# A helical minibinder against a cyclophilin-like domain

The starting design is a 94-residue minibinder that lays its second and third helices against a cyclophilin-like domain-containing protein from Enterobacterales.

Target sequence: MKLKITINDNVLTATLNGSQASREFAGLLPLTLQLSDYAGEEKIGDLPARLSTADSPVGSAASKGDIMVFLPWGNLAIFYQAHGYVDGLIPLGRLDEPDALPLQPSSYPARFELAAAASLGSD

Starting binder: DLEEEVEIARSEYEYLRRQAEEQDLPPEEAEYARELLARAEEELARLREQLARVEESGDPALADDPEQRAIYERLRSGIDSLGREIDEAAARFQ

The predicted pose of the binder on its target:
């Protein structure tokens, strides 16, 4: 399942991993989150709903480009650096091009929406 | 104490913000300083919010609960990063 993420004039794509948590996240879309930098390794924004993680690991490490949720705070996290294992850090998917994520220090709005299937046009 | 560390960082941030308003920095340095301070302000606000939730839930430093320990570790990481940003900004105003 593909997402489109619009940040100002930049458009990124991401691929969800198909877990129950990732499908429930997709069900919240379209969604605009204010993404803020956290700890110099991730961009985070609060989710409006809890995600079910029964089919997910208890926790995970993160790699550059991973899209995750940190359950105790209820925030989406998009990593641009690696992070060691953390209980409650649950994978949802990853950016198709991790280096395209804007890394400016200030926060920015990011619009998440399901990617349209008809992007190819008539040609 | 995490709460005390965050309040120290808040005081340092406010000092640097005032310095940025009073000093006549070159345009590129002024823009960079504003970007660092904007990031620090947003991180500080989140840390204060999450610390308030921890205080309502008890003392995470003594918790045997994996969830509380994970919250503490995330807060520690954020506080350490904020301290580094503030120190970096301070070096720019010297």

On binder helix 2, Arg39 and Arg46 form salt bridges with target Asp37 and Asp46, respectively, and Gln50 hydrogen-bonds to target Trp73. On helix 3, Arg74 lies among target Tyr38, Phe70, Trp73 and Val86 and pairs with target Glu42. Binder Glu67, Ala70, Ile71 and Leu75 cover a patch formed by target Phe70, Pro72, Trp73 and Asp87.

All structures and changes in binding here come from computation, not experiment. Each variant is built from and compared with the parent sequence, the best design up to that point. Edits always refer to the binder.

## Helices 2 and 3 along the target face

With R39Y, on helix 2, predicted affinity is lower, and the edit is dropped. Binder Arg39 pairs with target Asp37 and rests against target Pro105, whereas the tyrosine variant has no reliable placement. A rigid, neutral ring may suit this spot less than a flexible, charged chain.

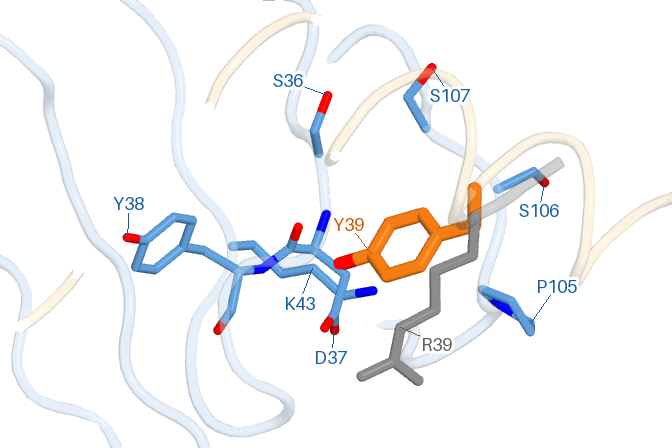
R39Y laid onto the earlier design's pose near target Asp37 and Pro105, with the old side chain gray, the new one orange and target residues blue. These views use one predicted model apiece and draw its polar contacts as dashes; a bond that most other predictions lack is treated as absent in the text.

A20V, E67L and S77I together raise predicted affinity and become the parent sequence. Binder Leu67 keeps the glutamate's contact with target Pro72 and adds target Asp87, which binder Pro66 now meets too. Binder Val20 is off the interface, and Ile77 only skims the target, as the serine did. Removing a negative charge near Asp87 plausibly helps, though no edit is isolated. The gain comes despite binder Arg39 losing its salt bridge.

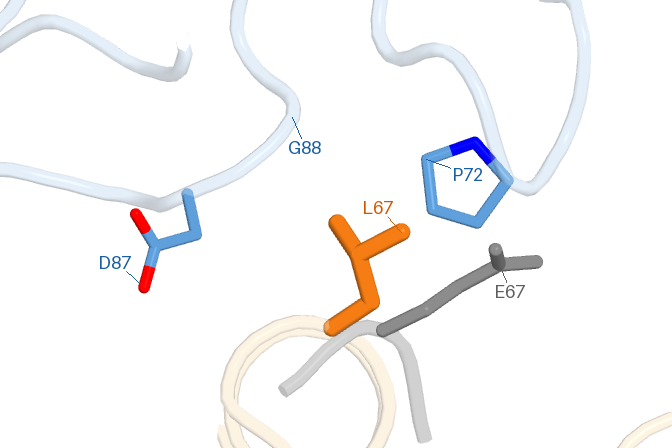
E67L beside target Pro72, Asp87 and Gly88.

The helix 3 pair R74K and L75G is expected to hurt badly and is discarded. No dependable binding mode emerges. Lysine keeps the charge but lacks the flat guanidinium group with which binder Arg74 pairs with target Glu41 and Glu42 amid aromatic rings. Glycine removes the side chain touching target Trp73 and tends to loosen helices. Either could be responsible.

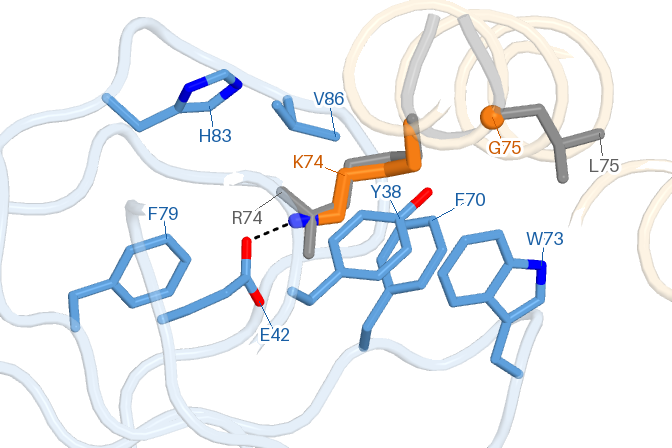
R74K and L75G with target Tyr38, Glu42, Phe70 and Trp73.

Combining R53A, L67F and S81L gives much lower predicted affinity, so the parent sequence stays. The binder's placement becomes uncertain. Its Arg53 has no regular partner, but its Leu67 sits against target Pro72 and Asp87, and its Ser81 against target Ala39. Larger side chains at those two positions may crowd the interface.

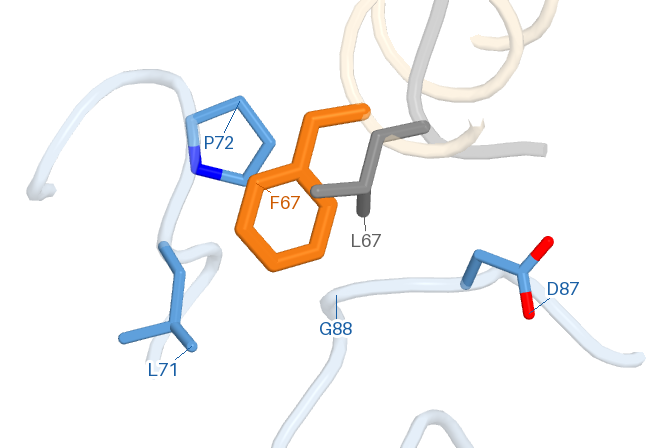
L67F near target Leu71, Pro72 and Asp87.

E43M, on helix 2, is expected to help and is carried forward. Old and new side chains both touch target Tyr38, but methionine offers the ring a flexible, nonpolar partner and removes a negative charge from an acidic neighborhood, which probably explains the gain. Binder Arg46 also picks up Tyr38, and binder Ile77 settles against target His83.

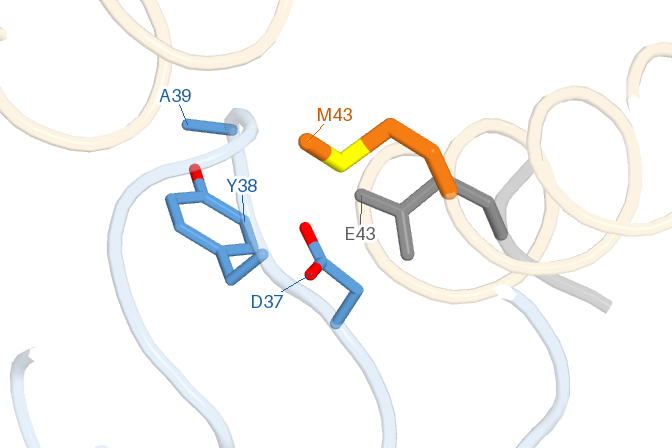
E43M beside target Asp37, Tyr38 and Ala39.

## Around target Pro72, Trp73 and Asp87

Predicted affinity falls with R39N, E42Q and I71V, and the variant is set aside. Binder Asn39 and Gln42 lose their hold on the target, while Val71 reaches target Phe70 and Trp73 as well as Pro72. The binder repositions: helix 1 gains contacts, but binder Met43 and Arg46 leave target Tyr38. The new contacts apparently do not repay the losses along helix 2.

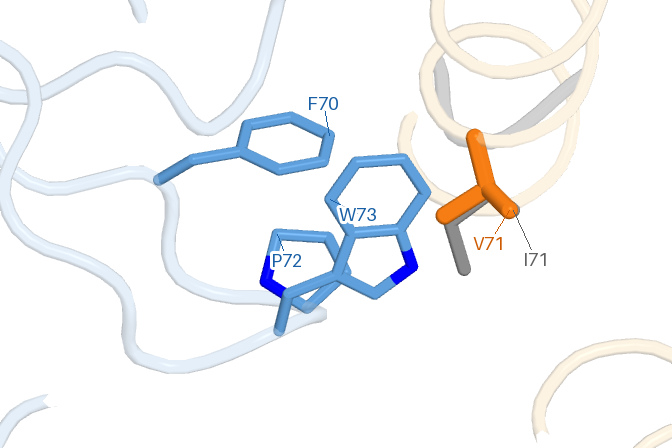
I71V with target Phe70, Pro72 and Trp73.

Q50N is expected to hurt and is not kept. Binder Asn50 still touches target Trp73 but loses the glutamine's hydrogen bond to it. The amide is the same, only one carbon closer to the backbone, so reach seems to be what matters.

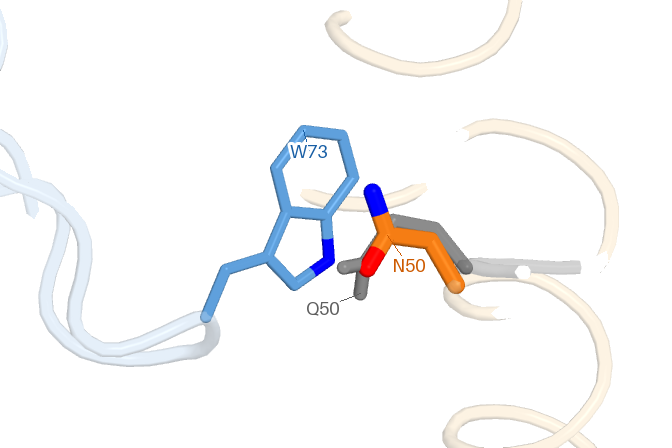
Q50N next to target Trp73.

For P66D with L67E, predicted affinity is far lower, and the parent sequence stands. Binder Pro66 and Leu67 both lie against target Asp87, and with acids in their places no trustworthy complex forms in the model. Charge repulsion is a likely cause. The starting design tolerates Glu67, which points to Asp66 or the combined charge.

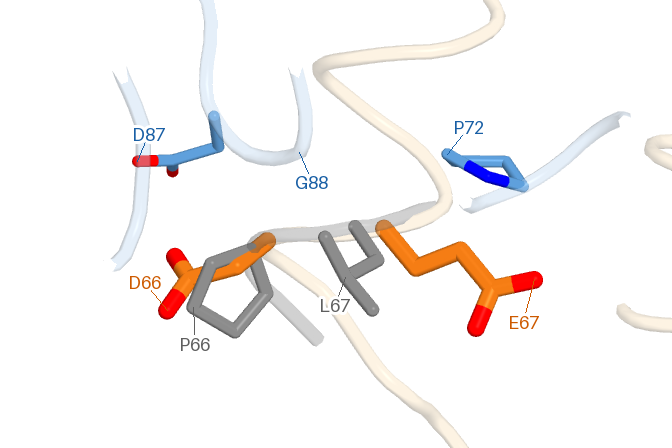
P66D and L67E near target Pro72, Asp87 and Gly88.

## Beside target Tyr38

R74F alone lowers predicted affinity and is dropped. Binder Phe74 retains its backbone hydrogen bond to target Tyr38 and the contacts with target Tyr38, Phe70 and Trp73, and it adds target His83 and Val86. It cannot form the salt bridges with target Glu41 and Glu42, however. The site appears to accept a flat ring but to prefer a flat group that is also positive.

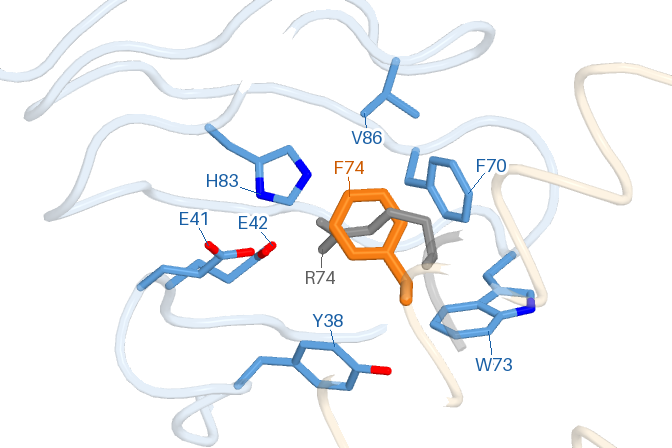
R74F among target Tyr38, Glu41, Glu42, Phe70 and Trp73.

E35M, Q50W and R74L are together expected to hurt severely, and none is retained. The model cannot place this variant convincingly. Binder Glu35 only grazes target Pro105, so the likelier causes are the other two edits, which replace the hydrogen-bonding partner of target Trp73 and the salt-bridge partner of target Glu41 and Glu42.

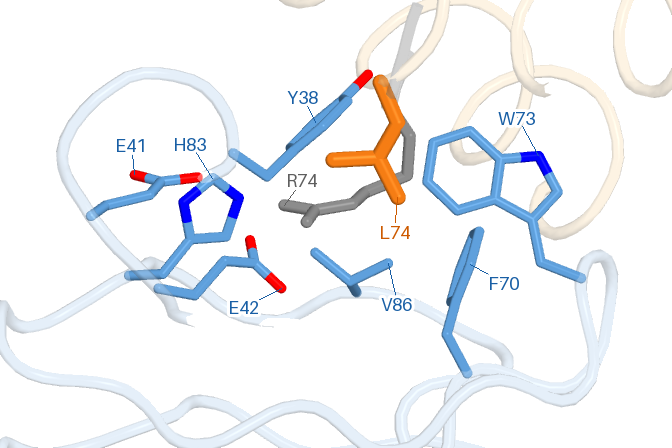
R74L with target Tyr38, Glu41, Glu42 and Trp73.

With E35A and I71L, predicted affinity is lower, leaving the parent sequence unchanged. Binder Ala35 stays peripheral, and Leu71 adds target Trp73 to the existing Pro72 contact. Meanwhile binder Arg46 loses target Tyr38 and binder Ile77 loses target His83. Leucine's different branching may disturb the fit, but the two edits cannot be separated.

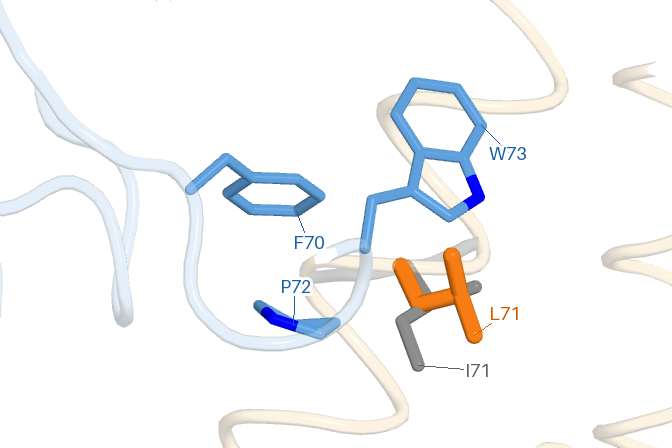
I71L beside target Phe70, Pro72 and Trp73.

L47D plus R74H brings a steep drop in predicted affinity and is discarded. The binder no longer has a well-defined position. Its Asp47 puts a charge where leucine brushes target Tyr38. Its His74, shorter than arginine and mostly neutral, is probably a poor partner for target Glu41 and Glu42.

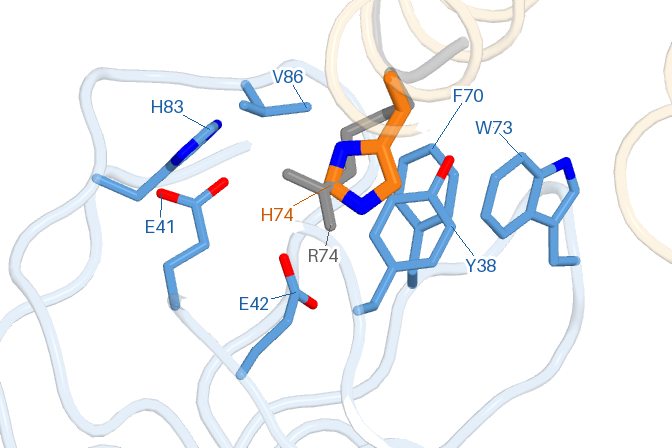
R74H with target Tyr38, Glu41, Glu42 and Phe70.

Under the single edit R46N, predicted affinity is much lower, so the arginine stays. Binder Arg46 lies across target Tyr38 and Ile44 and forms a salt bridge with target Asp46. Asparagine has neither that length nor that charge, and the variant finds no reliable docking arrangement. This suggests that Arg46 anchors helix 2.

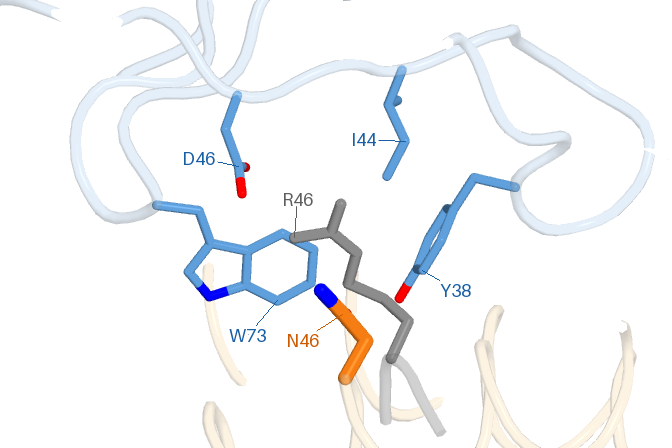
R46N near target Tyr38, Ile44, Asp46 and Trp73.

## The Phe70 and Pro105 sides of the site

E49R with A70S gives higher predicted affinity and becomes the parent sequence. Binder Ser70 keeps the alanine's contacts with target Phe70 and Asp87 and adds a hydrogen bond to the Asp87 backbone. Binder Arg49 comes just within reach of target Asp46, which the glutamate did not. Both the hydrogen bond and the more complementary charge could contribute. Elsewhere, binder Glu35 and Leu36 meet target Pro105, while binder Arg74 loses its salt bridge with target Glu41.

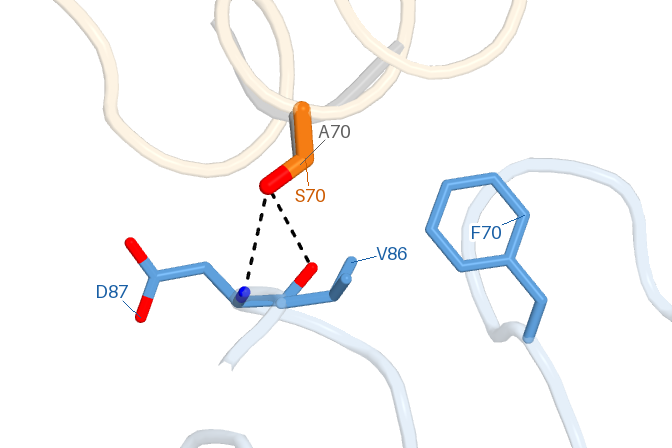
A70S beside target Phe70, Val86 and Asp87.

I71M is expected to hurt and is not carried forward. Binder Met71 touches target Pro72 just as isoleucine does, so the local contacts do not explain the result. Farther away, helix 2 loses contacts with target Pro105 and Tyr38. Isoleucine's particular shape may help seat the binder, consistent with the valine and leucine variants.

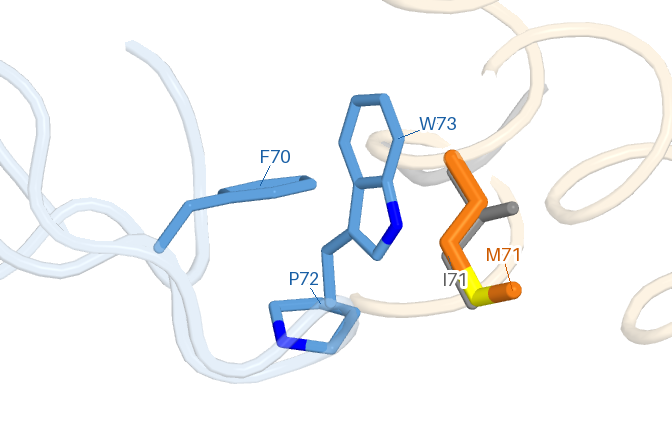
I71M with target Phe70, Pro72 and Trp73.

Predicted affinity drops sharply with E42R and M43F, and both are discarded. Binder Arg42 loses the glutamate's hydrogen bond to target Ser107. Binder Phe43 touches target Tyr38 but, unlike methionine, not target Ala39. Nearby binder residues also let go of target Pro105 and Asp37, so the bulkier pair may keep this stretch of helix 2 from settling.

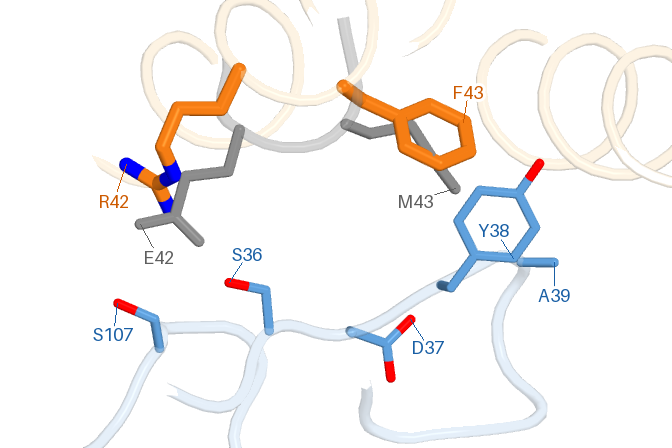
E42R and M43F near target Asp37, Tyr38, Ala39 and Ser107.

E3R and L36F are expected to help, and both enter the parent sequence. Binder position 3, on helix 1, is off the interface before and after, and Phe36 gives up the leucine's contact with target Pro105. Binder Glu35 also leaves Pro105, and binder Arg39 parts from target Asp37, with which it had paired again. These contacts do not account for the gain, which might instead reflect overall charge or the binder's internal packing.

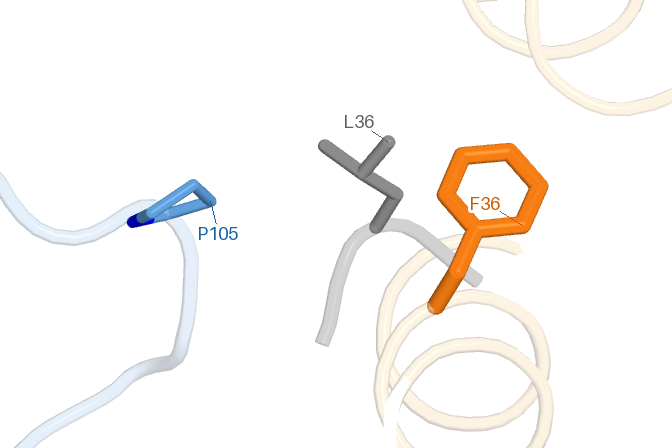
L36F near target Pro105.

With S70D, predicted affinity is far lower, and the serine is kept. Binder Asp70 still hydrogen-bonds to the backbone of target Asp87, but it trades target Phe70 for Val86 and brings its own negative charge near that of Asp87. Binder Pro66 also loses Asp87. Repulsion and the lost aromatic contact probably outweigh the preserved hydrogen bond.

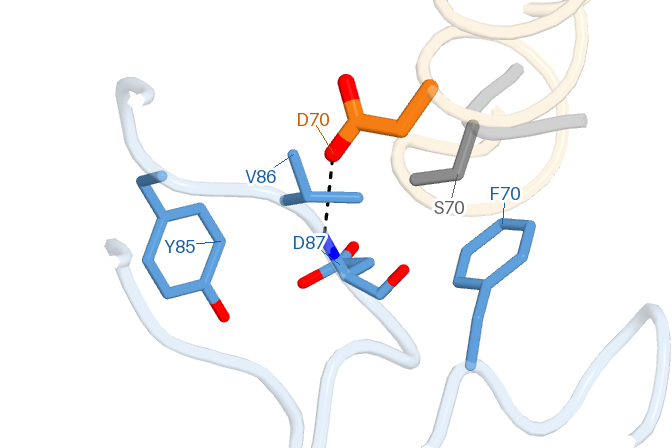
S70D with target Phe70, Val86 and Asp87.

## What the target wants from a binder

The best design carries E3R, A20V, L36F, E43M, E49R, E67L, A70S and S77I. Its predicted affinity is far higher than that of the starting design, and its interface is modelled with confidence.

Final binder: DLREEVEIARSEYEYLRRQVEEQDLPPEEAEYAREFLARAEEMLARLRRQLARVEESGDPALADDPLQRSIYERLRIGIDSLGREIDEAAARFQ

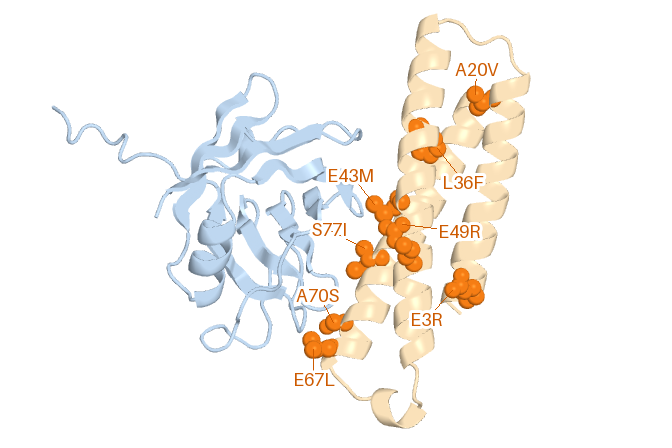
The final complex, with the target pale blue, the binder pale orange and side chains that differ from the start shown as orange spheres.

The predictions favor long, positive side chains where the target's aromatic rings and acids meet. Binder Arg74 lies against target Tyr38, Phe70 and Trp73 while pairing with target Glu41 and Glu42, and binder Arg46 crosses target Ile44 to reach Asp46. Binder position 50 favors glutamine, which is long enough to hydrogen-bond to target Trp73.

Around these anchors, the models prefer medium-sized nonpolar residues: binder Met43 and Leu47 at target Tyr38, Ile71 at target Pro72, Leu75 at target Trp73, and Pro66 and Leu67 at target Asp87. Binder position 70 suits a small, neutral residue such as serine, which can hydrogen-bond to the Asp87 backbone. Binder Arg39, resting on target Pro105, fares better than the replacements tried, although its salt bridge appears dispensable.

The predictions argue against acids facing target Asp87, against shortening binder residues 46 or 50, and against replacing Arg74 or Ile71. Large aromatics at binder positions 43, 50 and 67 also look risky, though each is tried only alongside other edits. On this surface, extra contact does not appear to make up for a lost charge pair at an anchor.